Student: What surface does this nanobody cover on its target, a Tfx family DNA-binding protein from a Nitrososphaeria archaeon?

The target sequence is MKKIVKPFLTEKQVKVLRLRMSGLTQDQVAEILKISREAVANLEKRAYVNIMRARQTLKIIEEMNLGDEVVIPTGTPLTDVPRKVLDRADMLGIKLVLGAEAIYNLVKKRARKKGDHLVAPLRIKILKTGKIKLIL

The starting nanobody is QVQLQESGGGLVQPGGSLRLSCAASGSTLSDHAMGWYRQVPGKERELVATITDDGSTNFADSARGRFTISRGNAKNTVYLQMNNLKPEDTAVYYCWSFNLETNDPPTWGQGTQVTVSS

Computed backbone of the complex, before any changes:
């Protein structure tokens, strides 16, 4: 198992959010966590700031085509697609279920193509389970 | 991972009493906050009572003075004693568990129906 990168939110921030999402007031959360209500309010405020920063980072990543959806441009040879998918999975730390030949066969069967080349962009979602999904 | 199962619901007349039980399997609840929520169809789930890992309790205004919450000796069971029941207490009651030592989401039971009607 790969070493897990710590989330942007601190453990206390996550606990505060989980309890608040369960419908508890800040006072009730404070009692359960054995801290002041003011500390709960501060943790919650900082948690939302961190959430907004993470959302902006993800927005930039999607603009750069670096996320868990690989966009393969029109004109790409079908034979190039498996490496692009495998390289992205490696970058994401995900071990794919399918090997290169299986990915090629899936793309050849399902993608919009003329001859050996794509005629439309192909979007491929890489799931944390190692499965892939073609979004046509 | 903890699994929660509620029991003890049923039909009761106004002014009556019921005792709800929530049994945990998979681990002990000694490091957990526990609670009971209820939900009327079409409304959001609402808190009824909580009990901390060290035994401190809290109650919603609607339950205060009529309900008590407690843990069993082995800390694998949580009870909600409901007295002087009113028609507005009619709801599905859910057990809730939150592990104070981990970063896991809360665990919910599947619910038990309480109906207060003449």
């Amino acid at each position: 198992m790969k070493k897990i990168v710590k989330p942007f939110l601190t453990e206390k921030q996550v606990k505060v959010l989980r309890l608040r999402m369960s419908g508890l007031t800040q006072d009730q959360v404070a009692e359960i966590l054995k801290i002041s209500r003011e500390a709960v309010a501060n943790l919650e405020k900082r948690a939302y700031v961190n959430i907004m920063r993470a959302r902006q980072t993800l927005k930039i990543i999607e603009e750069m085509n670096l996320g868990d959806e690989v966009v393969i441009p029109t004109g790409t040879p079908l034979t190039d697609v498996p490496r692009k998918v495998l390289d992205r999975a490696d970058m994401l730390g995900i071990k794919l279920v399918l090997g290169a030949e299986a990915i090629y066969n899936l793309v050849k069967k399902r993608a919009r193509k003329k001859g050996d080349h794509l005629v439309a962009p192909l979007r491929i979602k890489i799931l944390k389970t190692g499965k892939i999904k073609l979004i046509l | 991972q903890v699994q929660l199962q509620e029991s003890g619901g049923g039909l009761v007349q106004p002014g009556g009493s019921l005792r709800l039980s929530c049994a945990a399997s998979g681990s002990t609840l000694s490091d957990h906050a526990m609670g009971w929520y209820r939900q009327v169809p079409g409304k959001e789930r609402e808190l009824v009572a909580t009990i901390t890992d060290d035994g401190s309790t809290n109650f919603a205004d609607s339950a205060r003075g009529r309900f008590t919450i407690s843990r069993g000796n082995a800390k694998n069971t949580v009870y909600l004693q409901m007295n002087n029941l009113k028609p507005e207490d009619t709801a599905v009651y859910y057990c809730w568990s939150f592990n104070l030592e981990t970063n896991d989401p809360p665990t919910w039971g599947q619910g038990t129906q309480v109906t207060v009607s003449s």

Tutor: It covers two helical stretches of the target, one bearing V14, K15, R18, L19 and S22, the other Q28, E31 and I32, along with loop residues L24 and K34. The binder's CDR3 lies against the first, and CDR2 faces the second. Numbering is sequential along each chain, with no antibody scheme. All structures and binding effects here are computed from modelled interfaces, not measured.

Student: With the starting design as the reference, is L100Y/D104R bad news for binding?

Tutor: Yes, predicted binding suffers badly. In the reference, binder L100 hydrogen-bonds through its backbone to target K15, and binder D104 grazes target R18. The variant has no reliable pose. A bulkier ring at 100 or a positive charge near R18 could be responsible, but the two can't be separated.

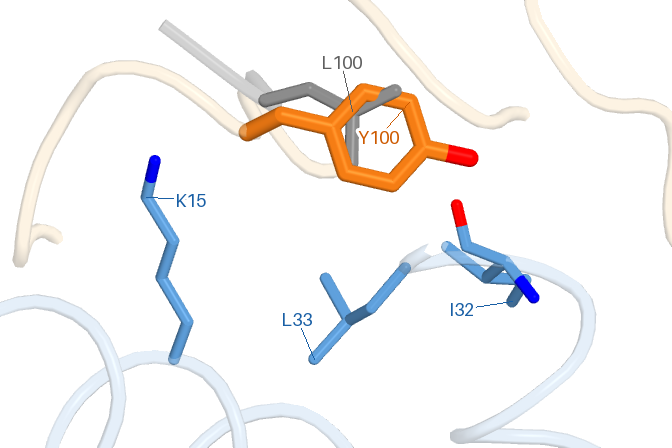
L100Y laid onto the reference pose near target K15, I32 and L33, with the old side chain gray, the new one orange and target residues blue. Here and below, any dashes link polar atoms that lie close in one sampled model; some don't hold up in repeat predictions, and the text doesn't count them.

Student: Would the F98V variant lose grip on the target?

Tutor: Yes, its predicted grip loosens greatly. Binder F98 rests against target K15, R18 and L19, and with valine the complex can't be placed confidently. Lysine and arginine have long nonpolar stems, and a short side chain probably can't cover the surface they form with L19.

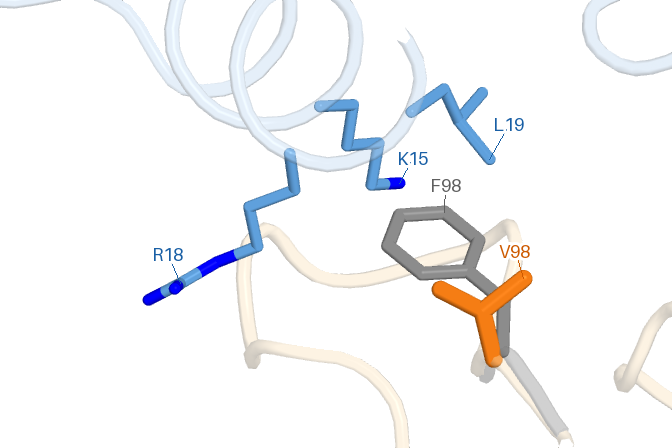
F98V laid onto the reference pose beside target K15, R18 and L19.

Student: Does E101K/N103D favour or disfavour binding?

Tutor: It disfavours binding in the prediction. Binder E101 skims target K15, while N103 touches target V14 and makes a backbone hydrogen bond to R18. No dependable pose emerges. Both substitutions may bring like charges together, near target K15 and E11 respectively.

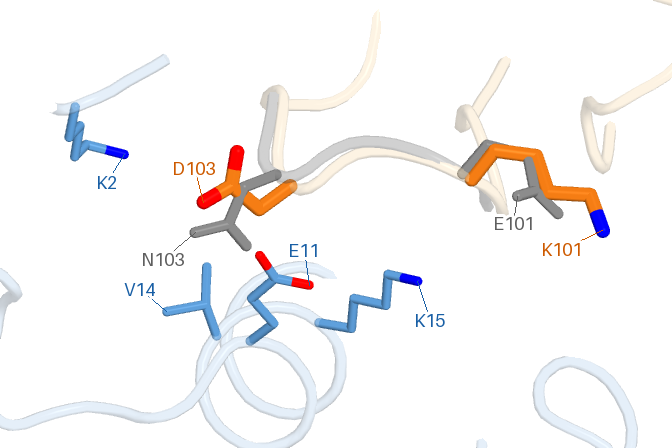
E101K/N103D with target K2, E11, V14 and K15.

Student: Is D104E/P105G bad news?

Tutor: Yes, modelled binding falls a long way. Binder P105 leans on target R18, which D104 only brushes, and the variant's placement is uncertain. Glycine removes proline's ring and frees the backbone, which may unsettle CDR3, though this pair doesn't isolate that effect.

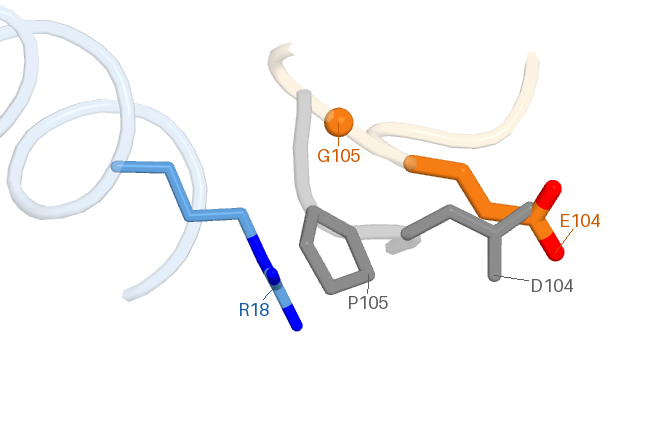
D104E/P105G beside target R18.

Student: Would L100D weaken the hold?

Tutor: Yes, the predicted hold is far weaker, with no trustworthy pose. Aspartate could in principle keep the backbone bond to target K15, so the side chain seems to matter. Target I32 and L33 are nearby, and a charge may sit poorly among such nonpolar neighbours.

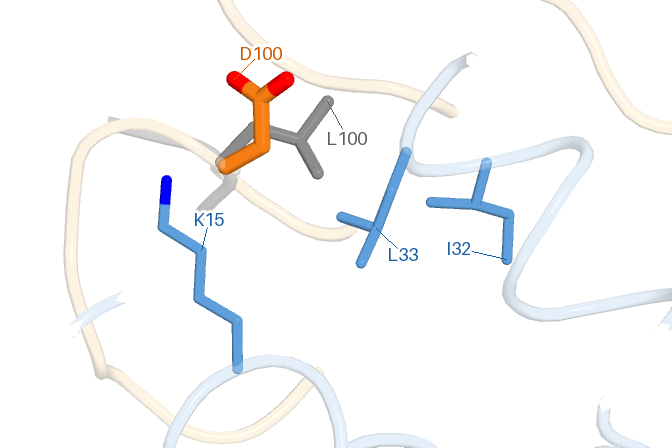
L100D near target K15, I32 and L33.

Student: How do you judge N103T?

Tutor: It favours predicted binding and becomes the reference. Binder T103 keeps asparagine's contact with target V14 and the backbone bond to R18, and also touches E11. Threonine's compact, branched shape and methyl group may suit the surface around V14.

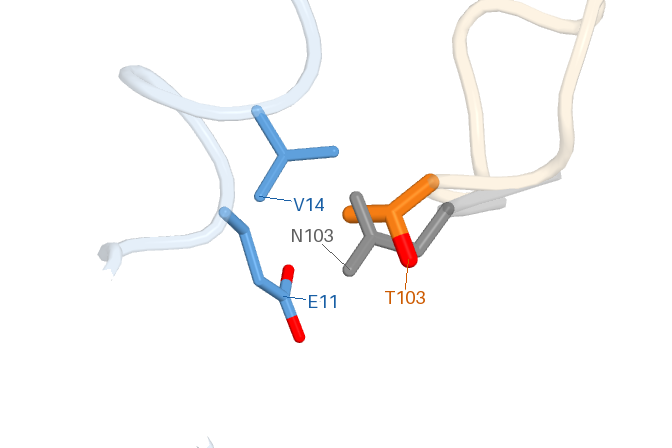
N103T beside target E11 and V14.

Student: Is D53E/T103N bad for binding?

Tutor: Yes, binding is predicted to suffer. Binder E53 keeps aspartate's salt bridge to target K34, and N103 meets E11, V14 and R18 as threonine does, so the contacts don't explain it. The result fits a preference for threonine, though not one based simply on reaching E11. The effect of D53E alone is unknown.

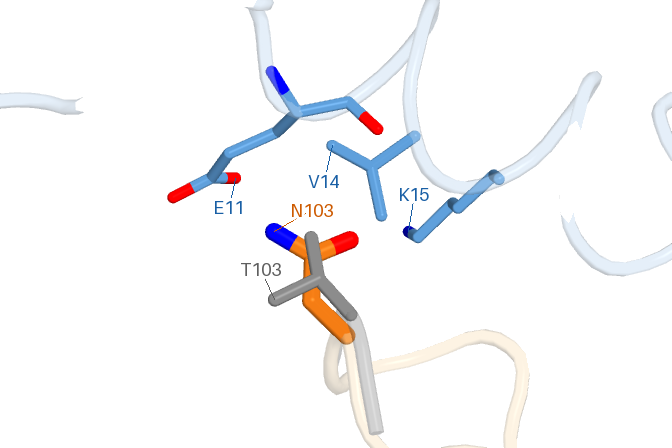
T103N beside target E11, V14 and K15.

Student: Would P105G alone lose grip?

Tutor: Yes, the modelled grip loosens. Glycine hardly reaches target R18, and binder P106 loses its contact there too. Binder W96 also gives up its hydrogen bond to target S22 and its contact with L24. That spread suggests glycine disturbs the set of the whole loop.

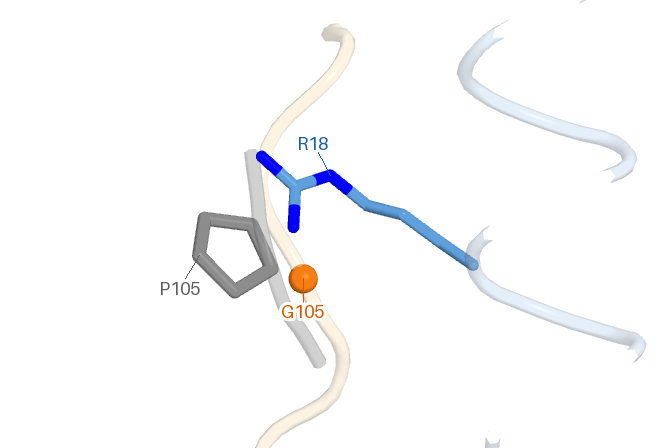
P105G beside target R18.

Student: Which way does S56R/D104E move binding?

Tutor: Upward, in the prediction, and this is the new reference. Binder S56 scarcely reaches target E31, whereas arginine forms a salt bridge with it and a hydrogen bond to its backbone. These plausibly outweigh approaching the positive target K34 and losing binder N58's bond to E31. Meanwhile, E104 only grazes target R18, where D104 makes a backbone bond in the previous reference.

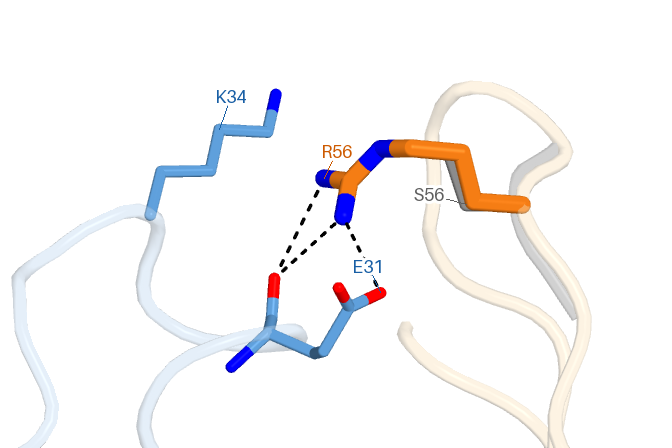
S56R with target E31 and K34.

Student: Is going back with E104D bad news?

Tutor: No, it's neutral news in the model, and the reference keeps E104. Aspartate restores the backbone bond to target R18 with no evident benefit. Since either acid serves, S56R probably accounts for the preceding gain.

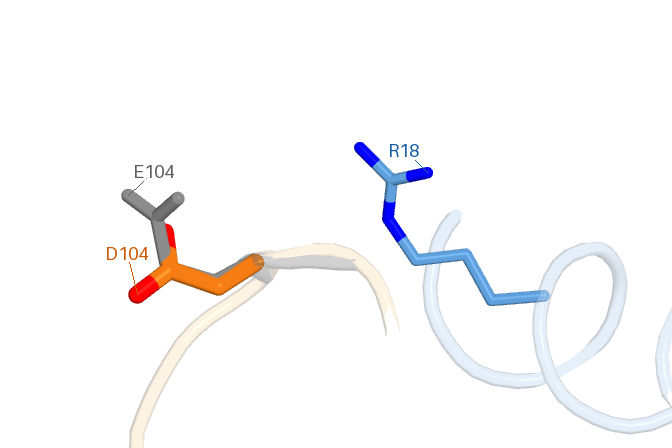
E104D beside target R18.

Student: Would the F98L variant slacken the grip?

Tutor: Yes, the expected loss is large, and no convincing pose remains. Leucine is bigger than valine but lacks phenylalanine's flat face for covering target K15, R18 and L19. Being hydrophobic is apparently not enough here.

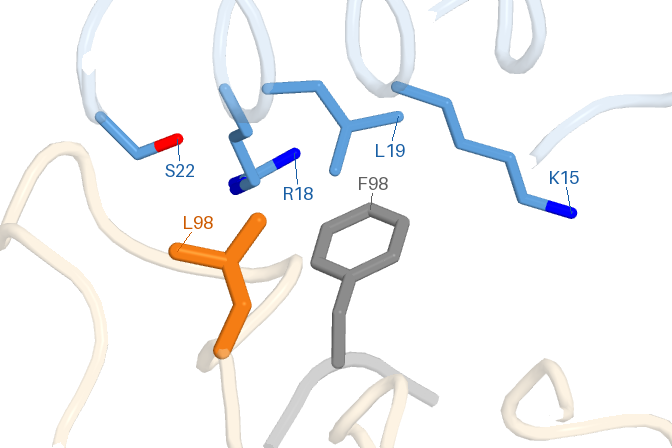
F98L with target K15, R18, L19 and S22.

Student: Does D54E/T103R help or hinder?

Tutor: It strongly hinders predicted binding. Binder E54 retains the salt bridge to target K34 and lies more closely against it. R103 keeps threonine's contacts and adds a salt bridge to target E11. Binder R56 moves away from K34 but loses its bond to the E31 backbone. The contacts don't account for so large a drop, and neither substitution can be singled out. An extra salt bridge is no guarantee of improvement.

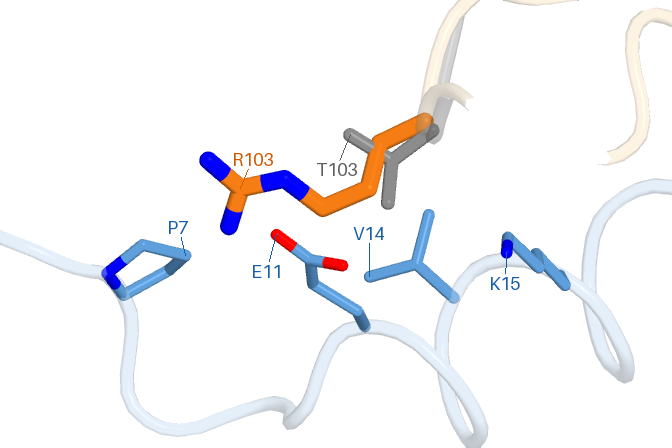
T103R with target P7, E11, V14 and K15.

Student: Is F98M bad news for binding?

Tutor: Yes, computed binding drops sharply, although methionine still touches target K15, R18 and L19. Elsewhere, binder R56, N58 and L100 gain contact with target K34, Q28 and I32 respectively, while A33 leaves I32 and D53 loses its bridge to K34. Taken with valine and leucine, this suggests the site wants a rigid aromatic ring.

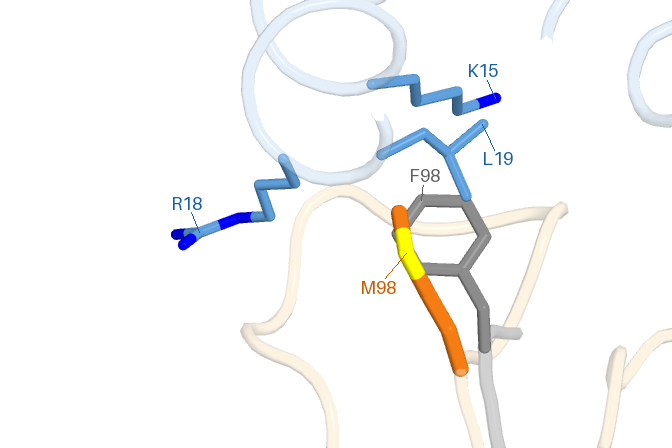
F98M against target K15, R18 and L19.

Student: Would A33S/T52I hold less firmly?

Tutor: Yes, far less firmly in the prediction. Both binder positions stay against target I32, and I52 also reaches E31. Binder N58 regains its bond to E31 and T103 touches K15, but R56 loses its bond to the E31 backbone. Isoleucine may crowd this corner, or serine's hydroxyl may suit I32 poorly.

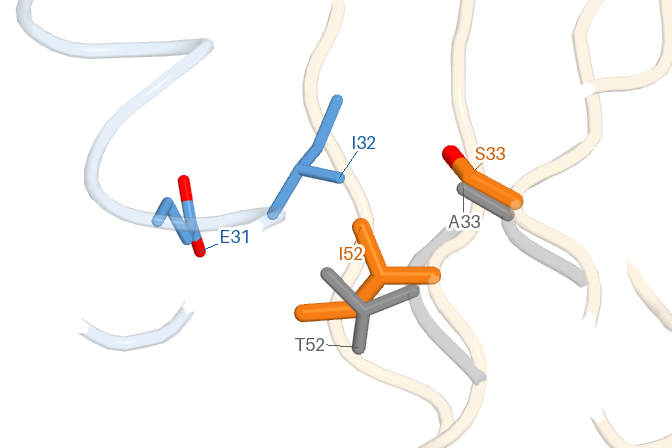
A33S/T52I with target E31 and I32.

Student: What is your verdict on T50Y?

Tutor: It favours binding in the model and takes over as the reference. Binder T50 hardly meets target L24, but tyrosine spans L24, Q28, E31 and I32 and hydrogen-bonds to E31. Binder L100 also settles against I32, while R56 gives up its salt bridge to E31. The ring seems to fill unused space, with a polar tip suited to the acidic edge.

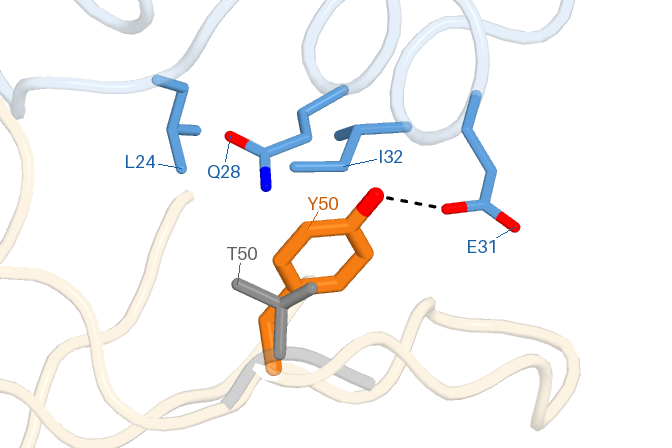
T50Y among target L24, Q28, E31 and I32.

Student: Is P105E bad for binding?

Tutor: No, predicted binding is about the same, so P105 stays. Glutamate lies against target R18 as proline does. Given the glycine result, having a side chain against R18 may matter more than having proline itself.

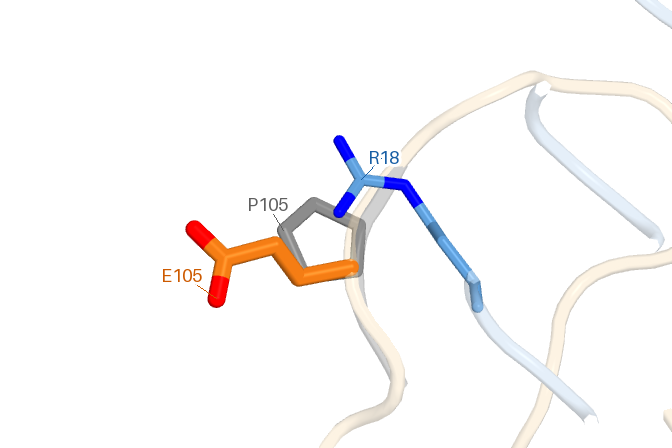
P105E beside target R18.

Student: Would the A33V/Y50K variant lose grip?

Tutor: Yes, a great deal of its predicted grip. Binder V33 makes fuller contact with target I32 than alanine does. K50 still touches Q28 and I32 and forms a salt bridge with E31, but no longer covers L24. Binder R56 regains its bridge to E31 and T103 touches K15, while D53 loses its bridge to K34 and L100 leaves I32. A thin, charged chain may be a poor replacement for the ring.

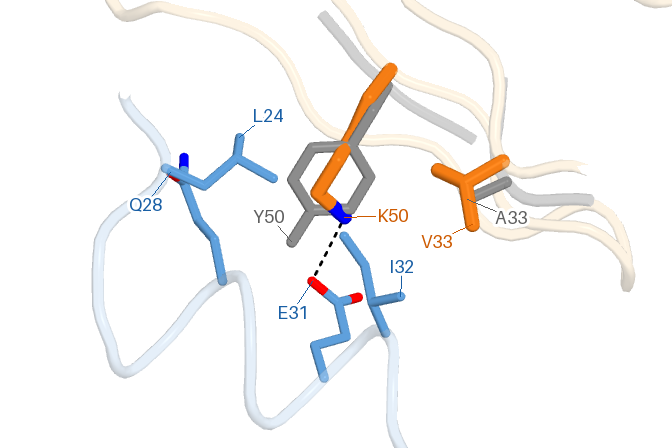
A33V/Y50K with target L24, Q28, E31 and I32.

Student: Does A33V alone favour or disfavour binding?

Tutor: It does neither in the prediction, and the reference stands. Valine again sits against target I32, binder R56 touches K34, and N58 bonds to E31. The D53 bridge and L100's contact with I32 disappear here too, with no net cost, which points to Y50K as the main cause of the previous drop.

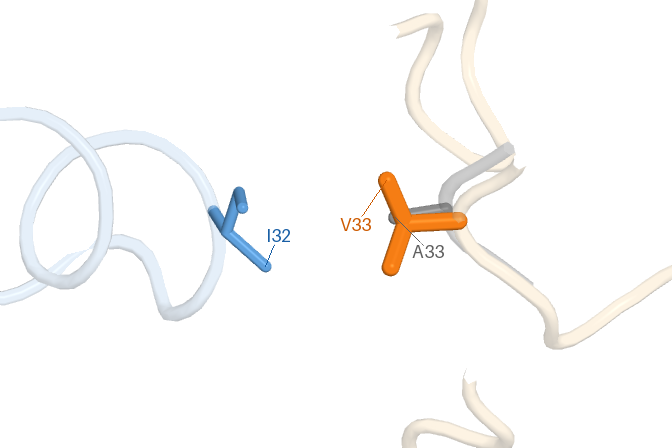
A33V beside target I32.

Student: Which design comes out best overall?

Tutor: The one carrying T50Y/S56R/N103T/D104E. It is predicted to bind far better than the start, with moderate confidence in the modelled interface.

Its sequence is QVQLQESGGGLVQPGGSLRLSCAASGSTLSDHAMGWYRQVPGKERELVAYITDDGRTNFADSARGRFTISRGNAKNTVYLQMNNLKPEDTAVYYCWSFNLETTEPPTWGQGTQVTVSS

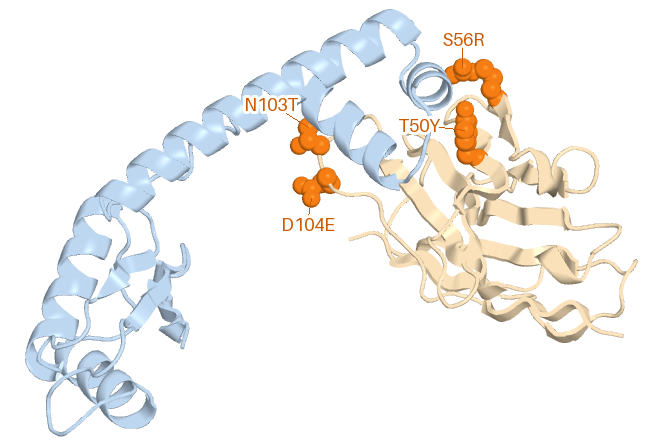
The final complex, with the target pale blue, the binder pale orange and the side chains that differ from the start as orange spheres.

Student: So what does this target want from a binder?

Tutor: The predictions favour two aromatic anchors: phenylalanine at binder position 98, over target K15, R18 and L19, and tyrosine at 50, across L24, Q28, E31 and I32. Binder W96, Y37 and L47 cover the region around target S22 and L24, though no variant tests them.

Around that core, they favour threonine at binder 103 beside target V14, arginine at 56 reaching E31, and leucine kept at 100. Aspartates at 53 and 54 pair with target K34, although the D53 bridge appears dispensable. There is latitude for either acid at 104, proline or glutamate at 105, and alanine or valine at 33.

The things to avoid, on these predictions, are valine, leucine or methionine at 98, aspartate at 100, glycine at 105 and probably lysine at 50. A close fit to the target's nonpolar surfaces seems a better guide than adding salt bridges.